Substitutions in a nanobody against an HPr family phosphocarrier protein

The surface this nanobody covered was a helix near the C-terminus of the target, the short strand following it, and a neighbouring loop. It offered a mix of polar, acidic and hydrophobic side chains. The target was an HPr family phosphocarrier protein from Eubacteriales.

Target sequence: MIEIQVKINSTEEALRIVKEADKLDNDVDFMNGRVMVDAKSVIGVLSSDFSKPCKIVLLAERSDPGVETFIQTIQDNILKMEDTKR

Starting nanobody, 119 residues: QVQLVESGGGLVQAGGTLKLSCAASGSISSMFSMAWYRQAPGKQRELVASILDNGYTYYADSVKGRFTISKDNAENTLYLRMNSLKPEDTAVYYCKAFRLIDGIAYNYWGQGTQVTVSS

Modelled complex:
């Protein structure tokens, strides 16, 4: 499981995150404050208040197909990233 | 603190080739990612190409097959070879390094180098 704290500065950046998340087969959640939505949902993500803390919860390993590409496409928005394994 | 300095930009005719260099003041082998971004006048800055610590590369669709990112850890230098240049490639190109320390992202940016492609 990979958790990514992000800063989203515009609607354009939010749409890019949704688009790139949608390319993954893995489940991707978007947390905005205490609310969790599907990161692949345009409406879910764009309805969020980006002044609140934003976190992407990627239910994947870094080696899973497309995950490294996803991280690279959003790297300008990353504040913190942790790979949590049980 | 790492400083990044780009070079190799200039004026070139469409179809031409340029090679950009980004010299780092410290070791690049510890970076999670190094990348090239570009910004055209009136446009938002966009990711052009990226290379991860494990060598995995990414290219924007607009440059795939024309641009090649590489790095030399011994010389602490990132490169971008740009072939088949088009007027729409005209932009300031920025070098970026991204390091993770205890999960916290540290980003370093160069000052940029101008690339101008004439038709």
């Amino acid at each position: 499981m990979i958790e990514i704290q992000v800063k989203i500065n515009s609607t354009e950046e939010a749409l890019r995150i949704v688009k790139e998340a949608d390319k993954l087969d893995n489940d991707v959640d978007f947390m905005n404050g205490r609310v969790m939505v599907d990161a692949k949902s345009v409406i879910g993500v764009l309805s969020s208040d980006f002044s609140k803390p934003c976190k992407i919860v990627l239910l994947a390993e870094r080696s899973d197909p497309g995950v490294e590409t996803f991280i690279q496409t959003i790297q300008d928005n990353i504040l913190k990233m942790e790979d949590t394994k049980r | 603190q790492v400083q990044l300095v780009e070079s190799g930009g200039g004026l070139v005719q469409a179809g031409g080739t340029l090679k950009l260099s980004c010299a780092a003041s410290g070791s690049i082998s510890s970076m999670f990612s190094m990348a090239w971004y570009r910004q055209a006048p009136g446009k938002q800055r966009e990711l052009v190409a990226s290379i991860l610590d494990n060598g995995y590369t990414y290219y924007a669709d607009s440059v795939k097959g024309r641009f090649t990112i590489s790095k030399d850890n011994a010389e602490n230098t990132l490169y971008l070879r740009m072939n088949s240049l088009k007027p729409e490639d005209t932009a300031v190109y920025y070098c970026k390094a991204f390091r993770l320390i205890d999960g916290i992202a540290y980003n370093y940016w160069g000052q940029g180098t101008q690339v101008t492609v004439s038709s």

Numbering is sequential along each chain and follows no antibody scheme. All structures and outcomes here came from computation, and none was measured in an assay.

In the starting model, the binder's CDR2 lay along target helix residues Glu68, Thr69, Gln72, Thr73 and Gln75. CDR1 reached the target's Arg62, Ile71, Gln75 and Met81, the framework met its Asp76, and CDR3 ran from its Gln75 to Met81. Each mutant carried one substitution in the binder and was compared with the reference, meaning the best design up to that point.

The predicted effect of phenylalanine 98 to tyrosine on binding was neutral. In CDR3, Phe98 had rested against the target's Gln75 and Ile78, whereas tyrosine kept only Gln75. The binder's Phe32, Leu100 and Trp109 each lost a packing contact, and its Tyr56 gained a backbone hydrogen bond to target Gln72. The added hydroxyl found no partner, and the starting design remained the reference.

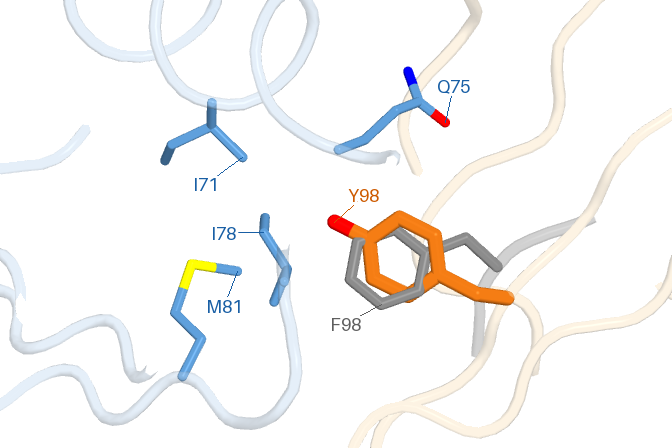
Phenylalanine 98 to tyrosine near target Ile71, Gln75, Ile78 and Met81, with the old side chain gray, the new one orange and target residues blue. Here and below, any dashes link polar atoms that lie close in one sampled model; the discussion ignores those that don't recur across predictions.

Put simply, serine 50 to proline was predicted to make the binder stick much less tightly. This CDR2 serine had hydrogen-bonded to the target's Gln72 and Gln75 and also engaged Gln72 through its backbone. The mutant could not be placed reliably on the target. Proline has neither a hydroxyl nor a backbone NH, so it probably dismantled that network, and it may have strained the binder's strand too.

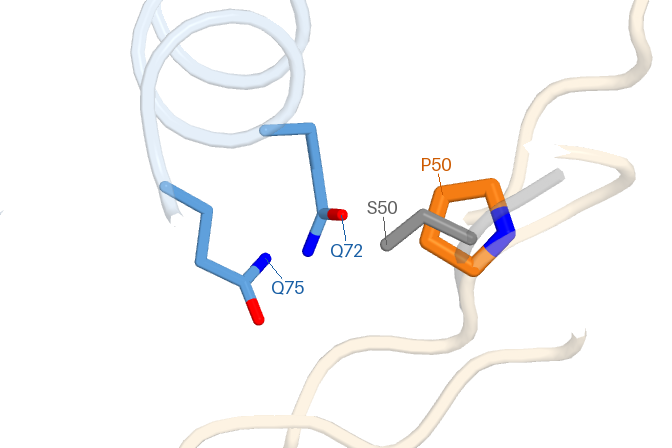
Serine 50 to proline, with target Gln72 and Gln75.

The isoleucine 104 to proline variant was one to drop, with far worse predicted binding. Either residue at this CDR3 position only grazed the target's Leu79 and Lys80, and the changes appeared elsewhere. The binder's Ser50 lost hydrogen bonds to target Gln72 and Gln75, its Phe32 exchanged Met81 for Gln72, and its Asp53 came close to the similarly charged Glu68. A new salt bridge from binder Lys96 to target Asp76 did not compensate. Proline may have bent the loop and shifted the whole binder.

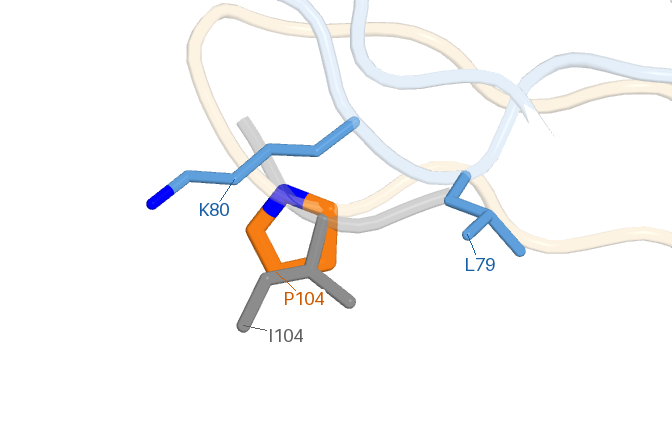
Isoleucine 104 to proline, with target Leu79 and Lys80.

Honestly, the phenylalanine 98 to methionine mutant looked like an improvement in predicted binding, and it became the reference. The contacts did not explain why. Methionine gave up the ring's packing against target Gln75 and Ile78 and only brushed Gln75. The binder's Lys96 also lost its hydrogen bond to the Gln75 backbone, while Leu100 and Trp109 lost their packing. One possibility was that a flexible side chain fitted more comfortably than a rigid ring.

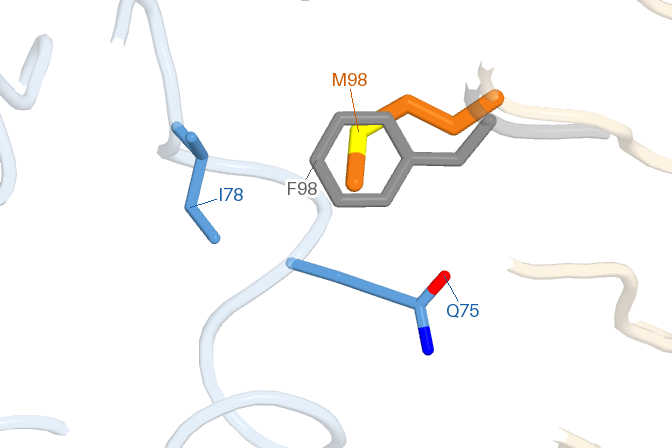
Phenylalanine 98 to methionine, with target Gln75 and Ile78.

With threonine 57 to alanine, made on the new Met98 reference, predicted affinity was maintained. This CDR2 position had only marginal contact with target Gln72 before and after, so the threonine's hydroxyl and methyl apparently contributed little. The substitution was not carried forward.

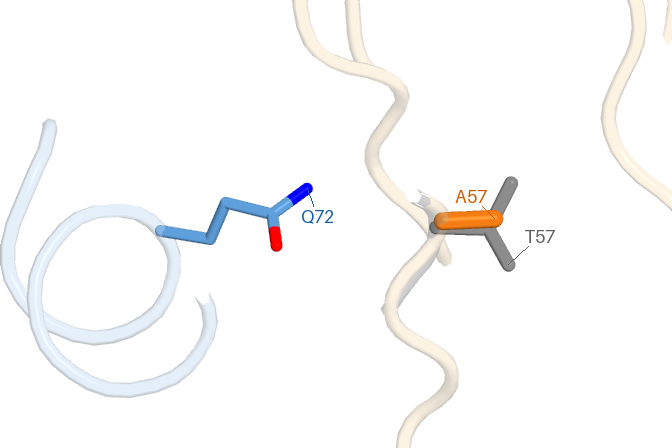
Threonine 57 to alanine, with target Gln72.

For aspartate 102 to glycine, the modelled consequence for complex formation was no real difference. The CDR3 aspartate had been at the fringe of the target's Lys80 without forming a salt bridge, and glycine was equally peripheral. Opposite charges in the same neighbourhood had evidently not amounted to a useful pair. The reference stayed.

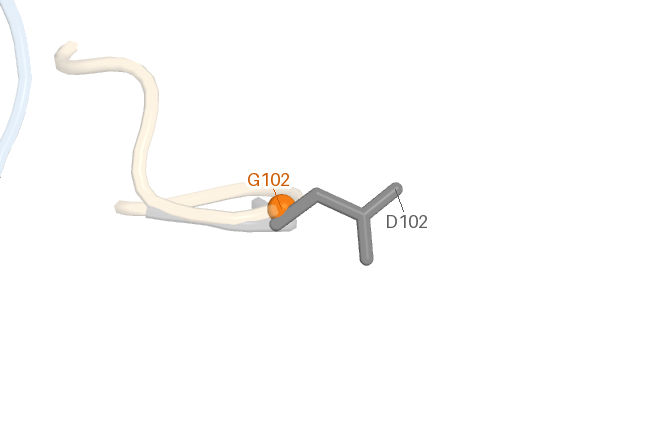
Aspartate 102 to glycine, with no target residue close enough to be drawn.

The effect of tyrosine 56 to glutamate on predicted binding was neutral. In the reference, this CDR2 tyrosine lay against target Glu68 and hydrogen-bonded to Gln72 through its backbone. Glutamate kept the packing but put two negative charges close together, and the backbone bonds to Gln72 from both this residue and binder Ser50 disappeared. The contacts suggested a penalty that never showed up, and the reference was unchanged.

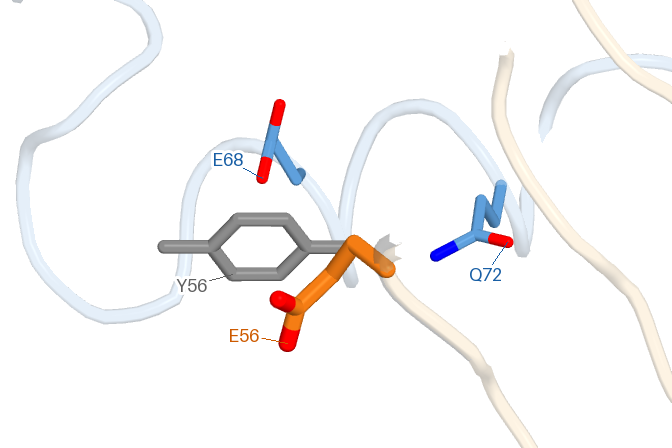
Tyrosine 56 to glutamate, with target Glu68 and Gln72.

In plain terms, leucine 52 to phenylalanine was expected to make the binder stick less tightly. Leu52, in CDR2, had nestled against both Glu68 and Gln72 on the target helix, but the ring kept only Gln72. The nearby binder Ser50 lost its packing and both hydrogen bonds with Gln72. The likely reading was that extra bulk disturbed a closely fitted polar contact.

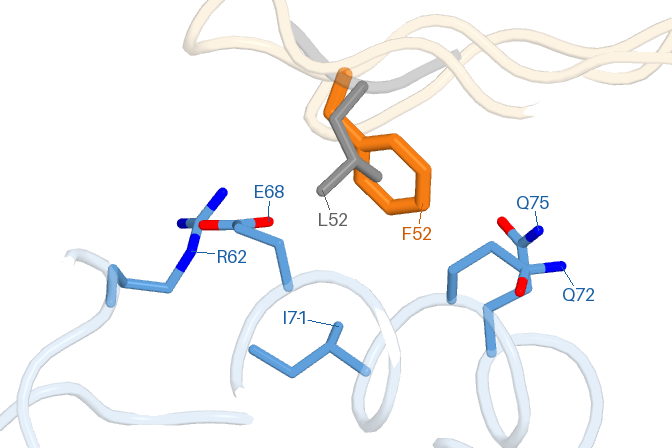
Leucine 52 to phenylalanine, with target Arg62, Glu68, Ile71, Gln72 and Gln75.

The glycine 103 to aspartate variant brought no gain and no loss in predicted binding, and was set aside. The backbone-to-backbone hydrogen bond between this CDR3 residue and target Met81 survived. Aspartate added packing against the target's Lys80, Met81 and Glu82, but also brought its charge near that of Glu82. The added contact and the repulsion may have cancelled.

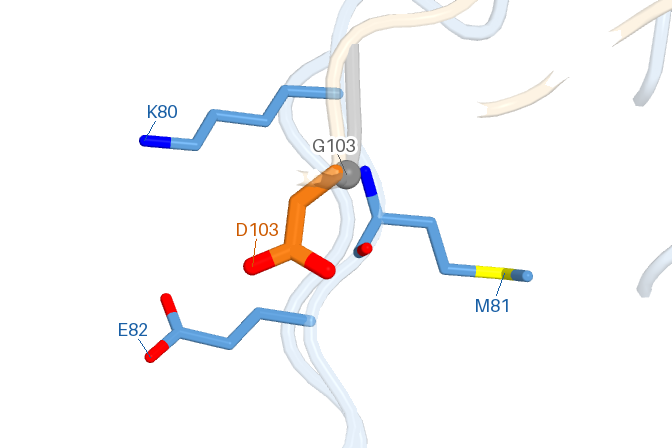
Glycine 103 to aspartate, with target Lys80, Met81 and Glu82.

Frankly, the methionine 98 to leucine mutant looked like a wash in the predictions, so methionine stayed. Leucine skimmed target Gln75 just as methionine had. With both aliphatic residues comparable, and tyrosine comparable to the original phenylalanine, the earlier gain seemed to come from removing the aromatic ring more than from anything particular to methionine.

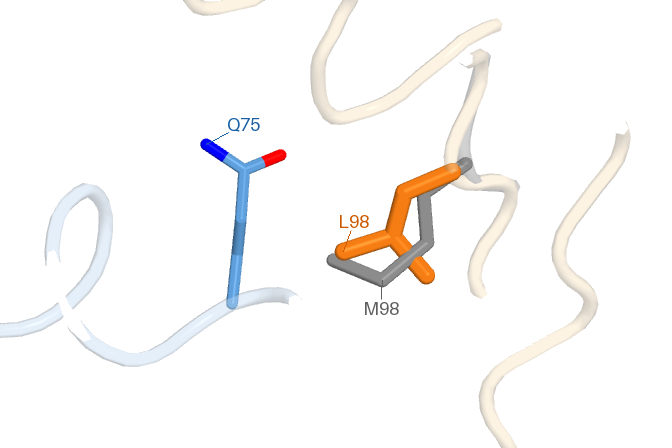
Methionine 98 to leucine, with target Gln75.

With serine 33 to glutamate, predicted affinity worsened sharply. The small CDR1 serine had formed a hydrogen bond to target Gln75, and the mutant yielded no dependable model of the complex. A longer, charged side chain probably could not be accommodated so close to the helix, although size and charge could not be separated here.

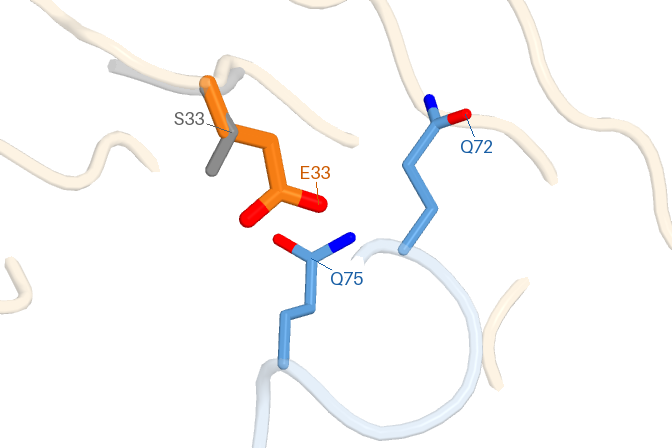
Serine 33 to glutamate, laid onto the earlier design's pose, with target Gln72 and Gln75.

For leucine 100 to tryptophan, the computed consequence for complex formation was a large loss. Leu100, in CDR3, had hardly reached target Met81 in the reference. Tryptophan both pressed against Met81 and hydrogen-bonded to its backbone, so the contacts alone gave no reason for the result. The big indole may have been awkward for the loop to hold, but that was only a guess.

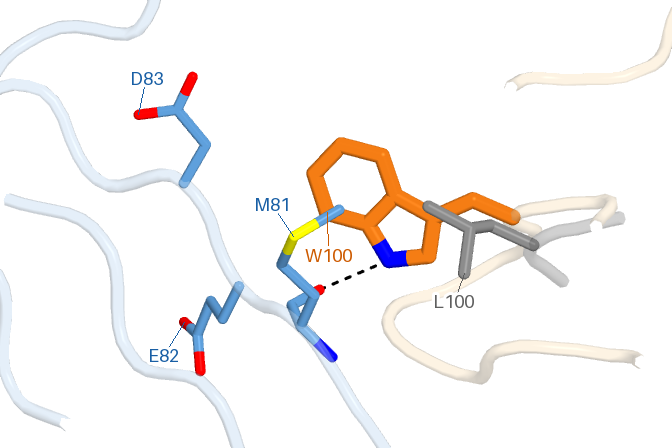
Leucine 100 to tryptophan, with target Met81, Glu82 and Asp83.

The predicted effect of tyrosine 56 to histidine on binding was positive, and this mutant, which also carried Met98, became the reference. Histidine preserved the packing on target Glu68 and the backbone hydrogen bond to Gln72, while adding hydrogen bonds to Thr69 and Gln72. Its compact ring can both donate and accept hydrogen bonds, which plausibly suited this polar stretch of helix. Glutamate had made neither of the added bonds, so polarity alone did not appear sufficient.

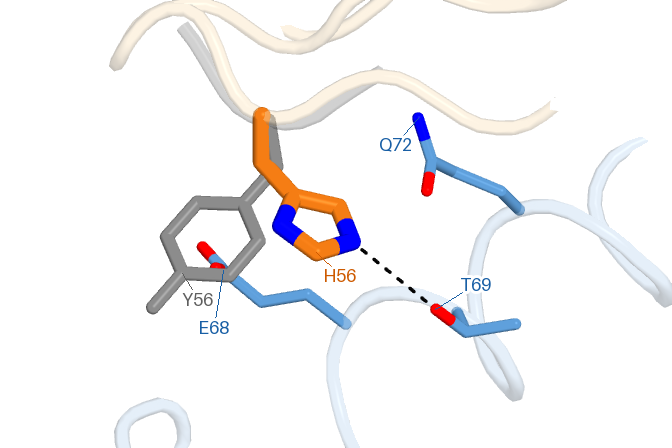
Tyrosine 56 to histidine, with target Glu68, Thr69 and Gln72.

Simply put, leucine 52 to tyrosine was predicted to loosen the binder's hold drastically. Where leucine had fitted against target Glu68 and Gln72, tyrosine left no trustworthy binding pose at all. Together with the phenylalanine mutant, this suggested a space too confined for an aromatic ring, with the hydroxyl perhaps adding to the crowding.

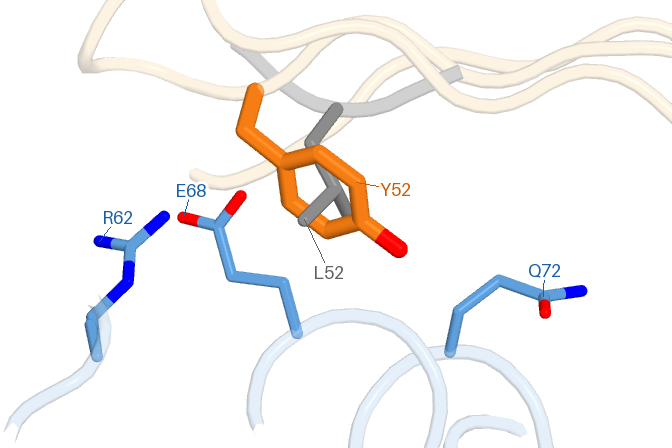
Leucine 52 to tyrosine, with target Arg62, Glu68 and Gln72.

The serine 33 to histidine variant was one to discard, with worse predicted binding. Histidine leaned on target Gln75 but no longer hydrogen-bonded to it. The binder's Met98 gained packing on Gln75, yet its Ser50 lost packing on Gln72. Two framework contacts in the reference also vanished: the salt bridge from Arg45 to target Asp76 and a hydrogen bond from Gln44 to target Glu12. As with glutamate, a larger residue here seemed to unseat the binder.

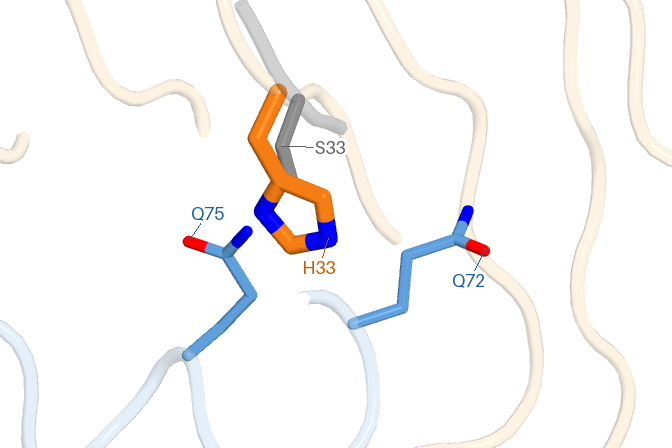
Serine 33 to histidine, with target Gln72 and Gln75.

Honestly, the phenylalanine 32 to leucine mutant looked about even in predicted binding, and it was not kept. The CDR1 ring had covered the target's Arg62, Ile71 and Met81, whereas leucine made only glancing contact with Arg62 and Met81. The binder's Leu100 gained packing on Met81, which may have made up the difference.

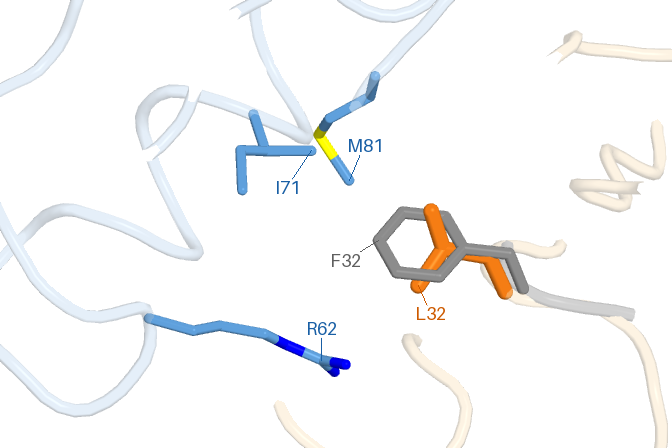
Phenylalanine 32 to leucine, with target Arg62, Ile71 and Met81.

With serine 30 to arginine, predicted affinity held steady. Neither side chain at this CDR1 position made a persistent contact with the target, so the added positive charge apparently had nothing to pair with. The reference stayed as it was.

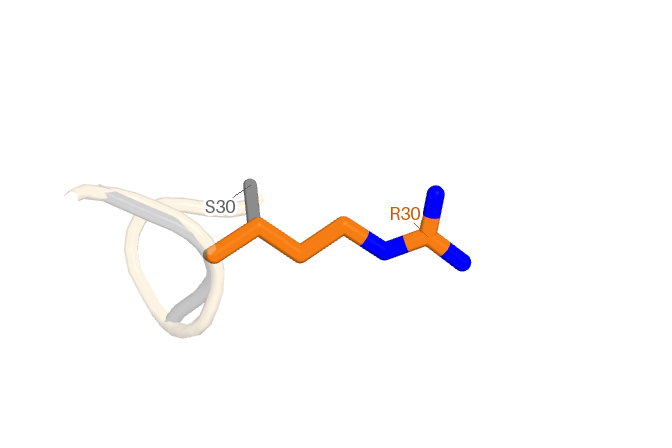
Serine 30 to arginine, with no target residue close enough to be drawn.

The best design overall carried two substitutions, phenylalanine 98 to methionine and tyrosine 56 to histidine. It was predicted to bind better than the starting nanobody, and its interface was modelled with confidence.

Final sequence: QVQLVESGGGLVQAGGTLKLSCAASGSISSMFSMAWYRQAPGKQRELVASILDNGHTYYADSVKGRFTISKDNAENTLYLRMNSLKPEDTAVYYCKAMRLIDGIAYNYWGQGTQVTVSS

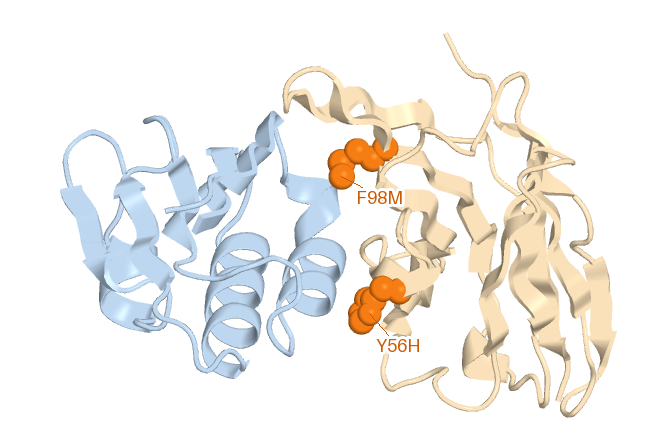
The whole final complex, with the target pale blue, the binder pale orange and the side chains that differ from the start shown as orange spheres.

For this target, the predictions favored small, well-placed hydrogen-bonding residues against the helix, especially at its Gln72 and Gln75. On the binder, that meant serine at 33 and 50, histidine at 56 reaching target Thr69 and Gln72, and leucine at 52 against target Glu68 and Gln72. At binder position 98, methionine or leucine was preferred to an aromatic ring.

Several other contacts supported the final model but were never tested by substitution. The binder's Arg45 and Asp53 formed salt bridges with target Asp76 and Arg62, its Asn54 and Gln44 hydrogen-bonded to target Glu68 and Glu12, and its Tyr37 and Tyr58 packed along the helix. CDR3 held the target strand through backbone bonds from Ala105 to Leu79 and from position 103 to Met81. Binder positions 30, 32, 57, 102 and 103 each tolerated the one substitution tried, without a predicted gain.

The predictions argued against larger side chains at binder position 33, aromatic rings at 52, tryptophan at 100, and proline at 50 or 104. Overall, they favored a close, uncrowded polar fit along the target helix over added bulk.